The target is a bacterial BLUF domain-containing protein.

Target sequence: MYTLTYESTAVGKPSVEDMEHLMEKARANNAVYGITGCLVYYNGGFIQIIEGEKDDILTLFERIKLDPRHTDVHLFSDNNITERTFNGWGMPYFVSNENTTSRFEIEQFKNNISLLSDLSEKTNTTVLLFWRRIKLLLNNPAEEVYI

Starting binder sequence: MKELKKFIKKAFKVLKKYLPKKKAKKAEKSIITYGEIALKRGMLGSFIIMFAIAIYNLIKANQ

Modelled complex:
């Protein structure tokens, strides 16, 4: 099996509806190809890890690089693996609304992503880098875009 | 809401065997609290999947 992790910059400001639709479609497609992993969206940034058969992972990544919903796709790590870290594919995300979003809600999202990280085994370099990049993404203030 | 909390509490009864009591209580509270936010914002699908991943990782880490 194979795994990779990348980051990218979202195009525009996706709504909750956009993200729910993205998640629904991606889960269905990834299930067909036996692809597991995690896609996190926060504050204009995407970070994903995917796991599965090597040819399917590489084919999916080529499609990801061409997806118009993001830019600046940067692959951090890829390697062969003997066992999965994820039992399915999930998409934790947070979309802020300038009028209704509280700092408490943002902190609860961060707390839950941190819990996922704490409970995840970091058995290969790619999974380790994925969670490390997530920590960097989450530590940016909501009102500041990363440099 | 009551049904989600009931389900989560049931799942954590099983998982208490794998976590220290304080950690398990903290995790349960954090998941319930965020579940209420996810429901309010229409992100319940994302929450359910995230919760399932968290439970799986917990079980695997304690094998």
């Amino acid at each position: 099996m194979y795994t990779l992790t990348y980051e990218s910059t979202a195009v525009g400001k996706p709504s909750v509806e956009d993200m729910e639709h993205l998640m629904e479609k991606a889960r269905a497609n990834n299930a067909v190809y036996g692809i597991t992993g995690c896609l996190v969206y926060y504050n204009g940034g995407f970070i994903q890890i995917i796991e599965g058969e090597k040819d399917d992972i590489l084919t999916l990544f080529e499609r990801i690089k061409l997806d118009p919903r993001h830019t600046d796709v940067h692959l951090f790590s890829d390697n062969n693996i003997t066992e999965r870290t994820f039992n399915g594919w999930g998409m934790p995300y947070f979309v802020s609304n300038e009028n209704t979003t509280s700092r408490f809600e943002i902190e609860q999202f961060k707390n839950n992503i941190s819990l996922l990280s704490d409970l995840s085994e970091k058995t290969n370099t790619t999974v380790l880098l994925f969670w490390r990049r997530i920590k960097l993404l989450l530590n940016n203030p909501a009102e500041e875009v990363y440099i | 809401m009551k049904e989600l909390k009931k389900f989560i509490k049931k799942a954590f009864k099983v998982l208490k065997k794998y976590l220290p009591k304080k950690k398990a209580k903290k995790a349960e509270k954090s998941i319930i609290t965020y579940g209420e936010i996810a429901l309010k914002r229409g992100m319940l699908g994302s929450f359910i999947i995230m919760f399932a991943i968290a439970i799986y990782n917990l079980i695997k880490a304690n094998q």

Every structure and effect described here is a computed prediction, and none comes from a measurement.

The binder edit Asn57His is predicted to weaken binding. In the starting design, Asn57 on helix 3 lies against target Leu119 and Ser120. Histidine brings a larger, stiffer side chain, but the variant cannot be placed reliably on the target, so the cause is unclear. The starting design remains the parent sequence.

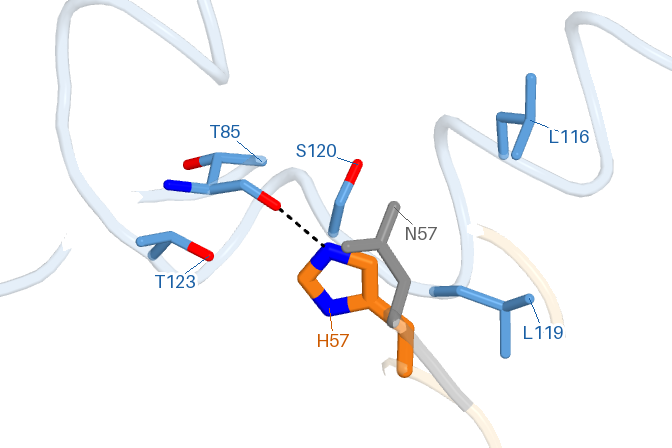
Asn57His, with the old side chain in gray, the new one in orange, and target residues including Thr85, Leu119 and Ser120 in blue. Only one of the repeated predictions is pictured each time, with dashes for its possible hydrogen bonds; the description keeps to bonds found in a majority of the models.

For Tyr34Leu/Gly45Tyr/Leu58Val, predicted affinity is much lower. Binder Tyr34 on helix 2 covers target Gln108, Phe109 and Asn112. On helix 3, Gly45 just grazes target Glu20 and Met23, and Leu58 meets target Leu119. Shrinking two contact residues while adding a ring in place of glycine could spoil the fit, though no dependable complex shows which edit matters.

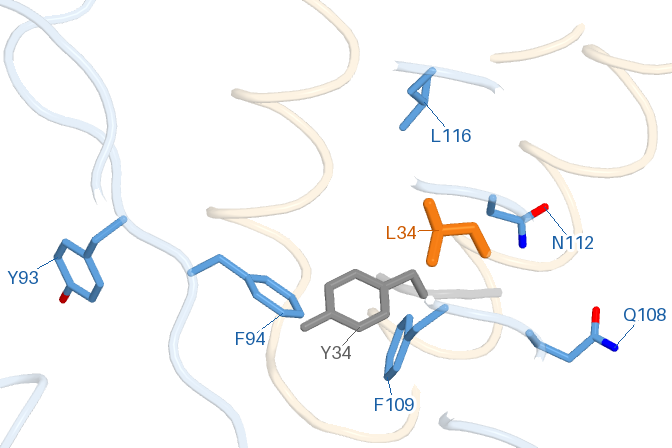
Tyr34Leu beside target Phe94, Gln108, Phe109 and Asn112.

Tyr56Lys is predicted to strengthen binding greatly. The helix 3 tyrosine rests on target loop residues Phe86 and Asn87, whereas lysine touches only Asn87. Elsewhere, binder Met50 gains target Cys38 and Phe86, and binder Phe47 reaches target Asn112, although binder Ser30 and Lys60 lose hydrogen bonds. Removing the ring may let the helix settle more closely into the nonpolar surface. This variant becomes the parent sequence.

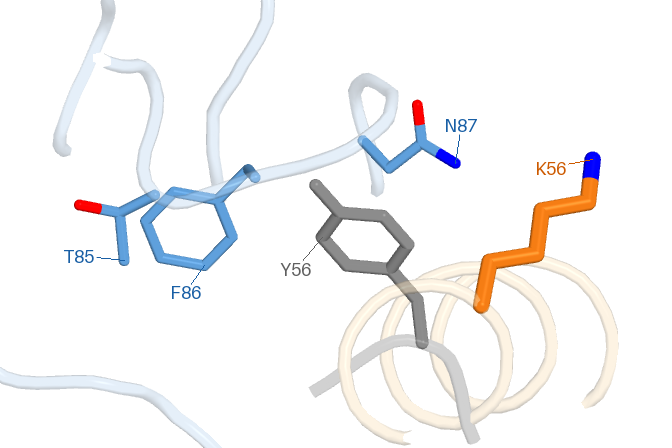
Tyr56Lys with target Thr85, Phe86 and Asn87.

Met50Arg/Ile53Val/Asn57Glu, all on helix 3, is expected to reduce affinity sharply. Binder Met50 sits among target Cys38, Phe86, Gly90, Pro92 and Leu116, and binder Ile53 follows the target loop from Phe86 to Trp89. Binder Asn57 now hydrogen-bonds to the backbone of target Thr85 and Asn87. A charge in the methionine's nonpolar pocket is a plausible cost, but the edits are not separated and the bound arrangement is uncertain.

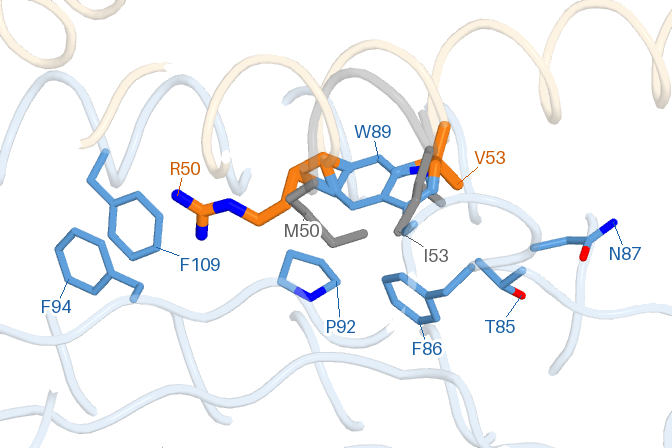
Met50Arg and Ile53Val among target Phe86, Asn87, Trp89, Pro92 and Phe94.

Predicted affinity is higher with Ser30Ile. The serine on helix 2 only brushes target Asn111, Asn112 and Leu115, while isoleucine makes fuller contact with Asn111 and Leu115. Its branched hydrocarbon probably covers the target leucine better than a small hydroxyl group can. The edit joins Tyr56Lys in the parent sequence.

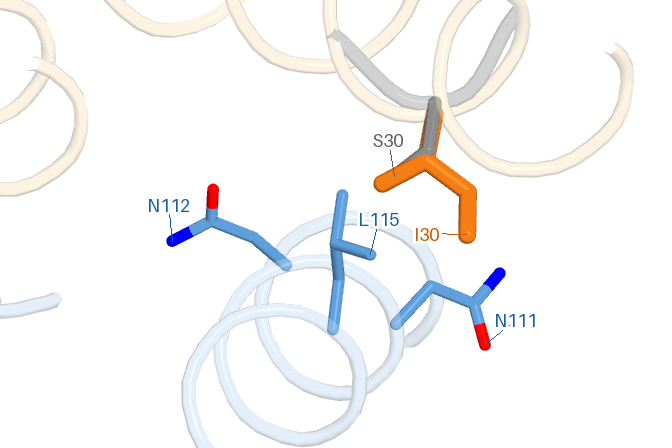
Ser30Ile facing target Asn111, Asn112 and Leu115.

Leu19Arg/Met43Trp/Phe51Ile is predicted to be very harmful. Binder loop position 19 still touches target Leu119. On helix 3, Trp43 keeps target Phe94 but trades Val16 and Tyr93 for Thr101. Binder Phe51 spans target Asn112, Leu115, Leu116 and Leu119, whereas isoleucine scarcely reaches Asn112 and Leu116. Uncovering these leucines may be costly, although the other edits could share the blame.

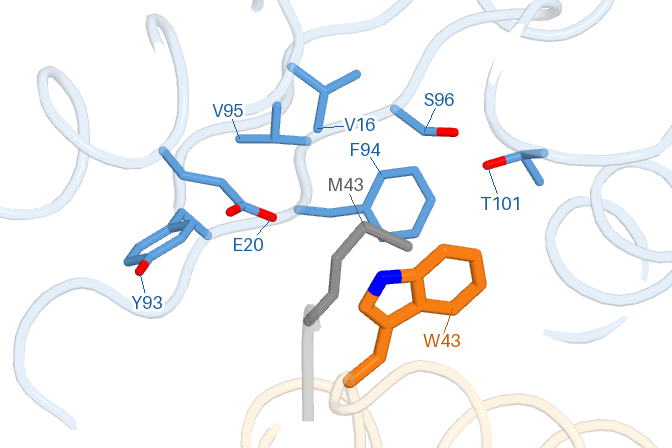
Met43Trp near target Val16, Tyr93, Phe94 and Thr101.

Ser46Arg is predicted to weaken binding substantially. This helix 3 serine fits against target Met23 and Tyr93 and hydrogen-bonds to the backbone of target Met91. Arginine instead forms a salt bridge with target Glu20 and bonds to the Tyr93 backbone, while binder Tyr34 loses target Phe94 and binder Met43 loses target Tyr93. The long side chain seems to disturb its neighbours more than the charge pair repays.

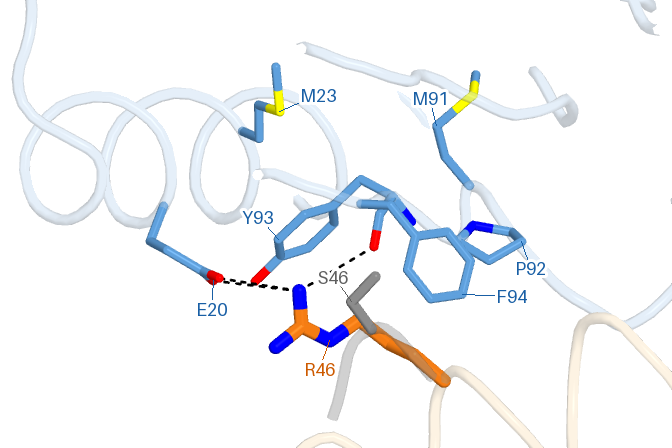
Ser46Arg with target Glu20, Met23, Met91 and Tyr93.

With Met50Trp, predicted affinity is far lower. Of the methionine's target partners, tryptophan keeps Pro92, leaving Cys38, Phe86, Gly90 and Leu116 for Phe109, Asn112 and Ile113. Binder Ile53 also comes away from target Phe86 and Asn87. Hydrophobicity alone appears insufficient here, as the pocket seems to suit a flexible chain better than a broad, rigid ring.

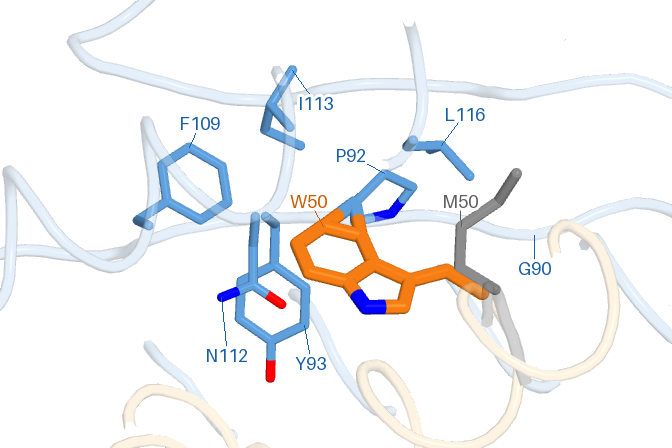
Met50Trp amid target Pro92, Phe109, Asn112, Ile113 and Leu116.

Asn57Lys is expected to reduce affinity markedly. Asparagine bonds to the backbone of target Thr85 and Asn87 and touches Phe86, but lysine merely rests against Thr85. Binder Ser46 also loses its bond to target Met91. The missing hydrogen bonds may account for the loss in this background, and the parent sequence keeps asparagine.

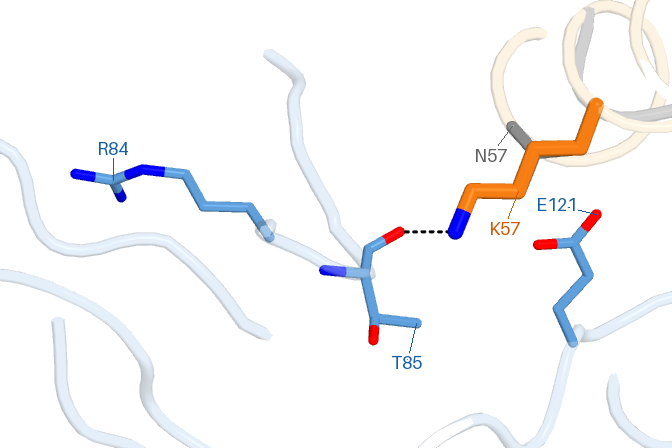
Asn57Lys near target Arg84, Thr85 and Glu121, with the old binder overlaid on the new pose.

Phe51Tyr/Asn57Lys/Ala61Arg, all on helix 3, is predicted to be helpful. Binder Tyr51 preserves the ring's contact with target Leu115, Leu116 and Leu119 and adds a hydrogen bond to target Asn112. Binder Arg61 forms a salt bridge with target Glu121, which alanine only touches. Lys57 this time bonds to the backbone of target Arg84. The added polar contacts plausibly contribute, though no single edit can take the credit. All three enter the parent sequence.

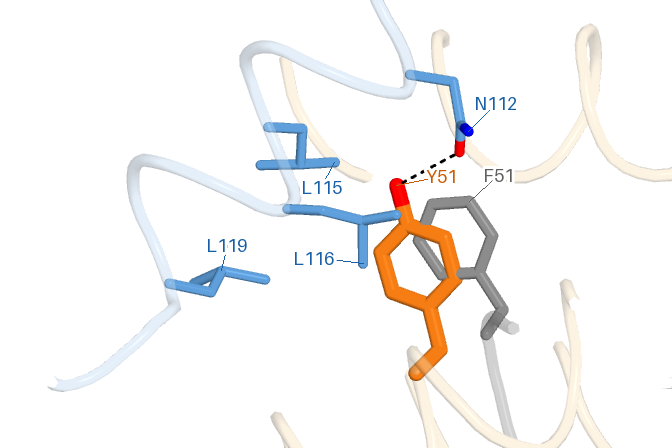
Phe51Tyr against target Asn112, Leu115, Leu116 and Leu119.

Tyr51Arg is predicted to be severely harmful. It removes the ring that covers the target leucines and the hydroxyl that bonds to target Asn112. No trustworthy complex emerges, so a mismatch between the charged arginine and this greasy surface remains an inference.

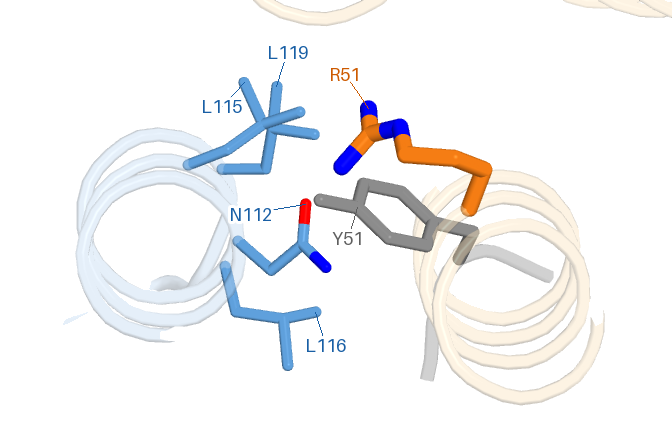
Tyr51Arg against target Asn112, Leu115, Leu116 and Leu119.

The reversion Lys57Asn is predicted to be harmless, leaving affinity about the same. Asparagine exchanges the backbone bond with target Arg84 for bonds with Thr85 and Asn87, apparently an equivalent hold on the loop. The earlier gain therefore seems to come from Phe51Tyr, Ala61Arg or both. The parent sequence retains Lys57.

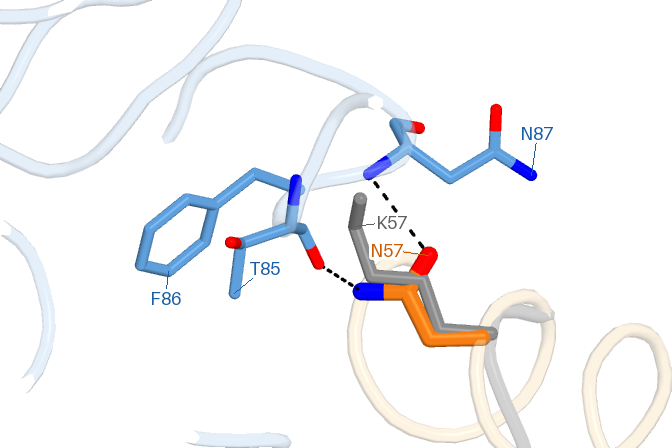
Lys57Asn by target Thr85, Phe86 and Asn87, with the old binder superimposed on the new pose.

Ala27Leu is expected to reduce affinity greatly. The alanine's methyl group on helix 2 meets target Leu115, which binder Ile30, Ile31 and Tyr51 also touch. There may be little room for a larger side chain, although the variant's placement is too uncertain to show a clash.

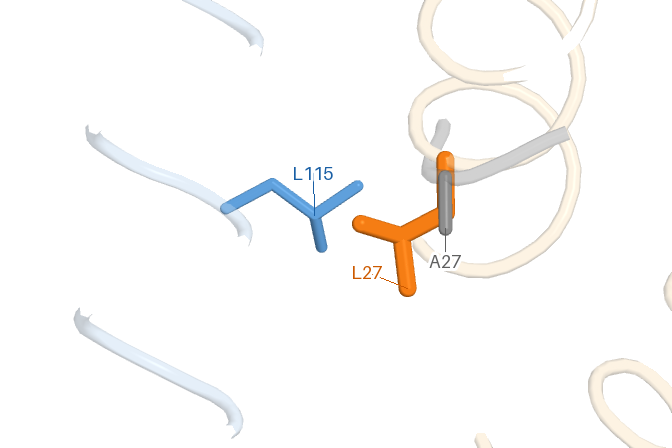
Ala27Leu next to target Leu115.

For Ala27Met, predicted affinity is also much lower. Methionine keeps target Leu115 and extends to Leu119, so the contacts alone do not explain the loss. Together with the leucine variant, it suggests that a small residue lets the helices approach closely.

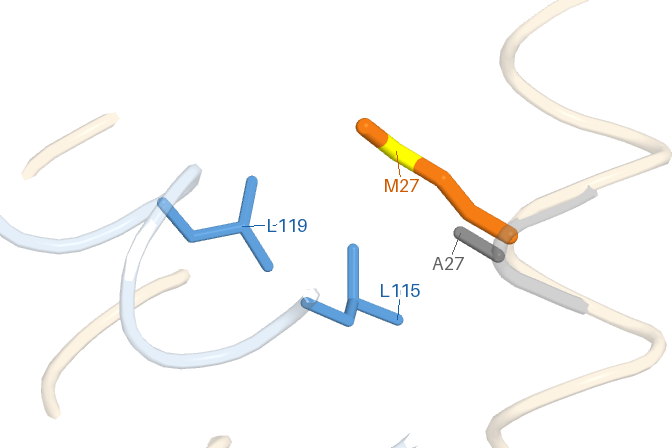
Ala27Met with target Leu115 and Leu119.

Met50Tyr is predicted to weaken binding. In the current parent sequence, methionine nestles among target Cys38, Phe86, Pro92, Phe94, Leu116 and Trp131. Tyrosine retains only Phe94 and Leu116 of these, adding target Trp89 and a hydrogen bond to target Asn112. As with tryptophan, a ring seems to fill the pocket less well, and the polar bond does not compensate.

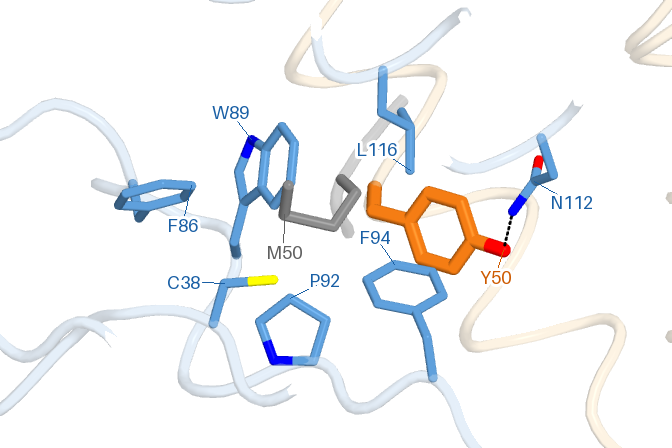
Met50Tyr among target Cys38, Phe86, Trp89, Phe94 and Asn112.

Ile30Glu/Ile31Asn/Ile53Val is predicted to be highly harmful. Both helix 2 isoleucines lean on target Leu115, and binder Ile53 lines target Phe86, Asn87 and Gly88. Polar replacements would cover the leucine poorly, and valine offers the loop less surface. Without a credible complex or separate variants, these effects cannot be apportioned.

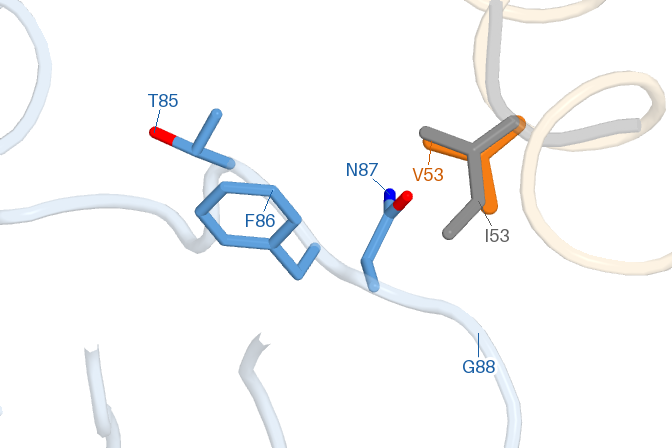
Ile53Val beside target Phe86, Asn87 and Gly88, with the variant overlaid on the earlier design's pose.

Predicted affinity is lower with Lys57Leu. Leucine touches target Phe86 but gives up the lysine's contact with Thr85 and its bond to the Arg84 backbone. A hydrocarbon side chain cannot donate a hydrogen bond, which probably makes it a poorer partner for this loop.

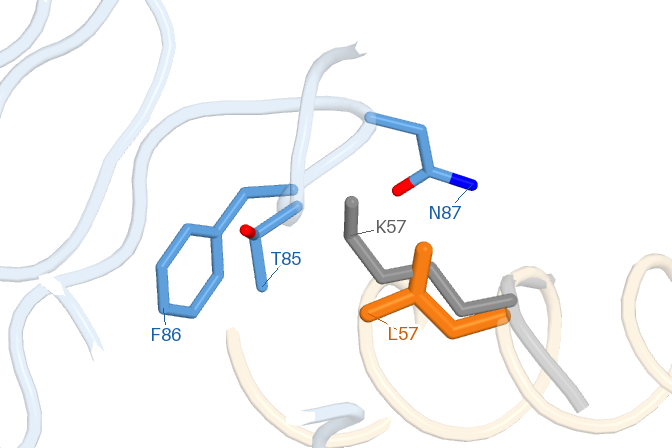
Lys57Leu near target Thr85, Phe86 and Asn87, with the old binder aligned to the new pose.

Lys57Gln leaves predicted affinity essentially unchanged. Glutamine bonds to the backbone of target Thr85 in place of Arg84 and lies against Thr85 and Phe86. Binder Arg61 meanwhile swaps its salt bridge with target Glu121 for a bond to the backbone of target Leu119. These exchanges appear to balance, and the edit is not carried forward.

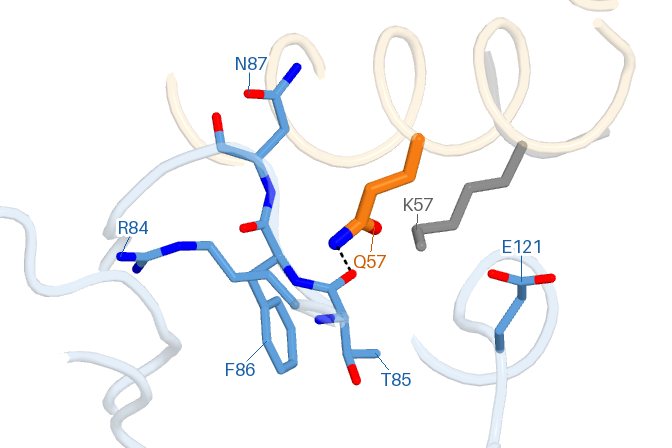
Lys57Gln with target Arg84, Thr85, Phe86 and Glu121.

The best design overall carries Ser30Ile/Phe51Tyr/Tyr56Lys/Asn57Lys/Ala61Arg. Its predicted affinity is much higher than that of the starting binder, and its interface is modelled with confidence.

Final binder sequence: MKELKKFIKKAFKVLKKYLPKKKAKKAEKIIITYGEIALKRGMLGSFIIMYAIAIKKLIKRNQ

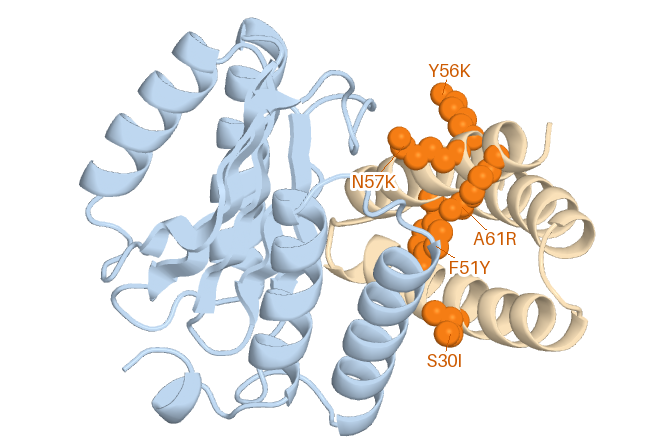
The whole final complex, with the target in pale blue, the binder in pale orange and the side chains that differ from the start as orange spheres.

The predictions favor a binder whose helices 2 and 3 cover the target's nonpolar surfaces with closely fitted side chains. Flexible methionine at binder position 50 suits the pocket around target Cys38, Phe86, Pro92 and Leu116, with Ile53 along the adjoining loop. Target Leu115, Leu116 and Leu119 are best matched by an aromatic ring at binder position 51, where tyrosine can also bond to target Asn112. Isoleucines at binder positions 30 and 31 and a small alanine at 27 complete the cover of target Leu115.

Around this core, the predictions favor a small serine at binder position 46 and lysine over tyrosine at 56. Position 57 does best with a hydrogen-bond donor that reaches the target loop backbone. Asparagine, glutamine and lysine are comparable alongside binder Tyr51 and Arg61, the latter able to pair with target Glu121, but lysine fares poorly without them. The choices predicted to be harmful are added bulk at binder positions 27 and 46, rings at 50, arginine at 51, and leucine or histidine at 57.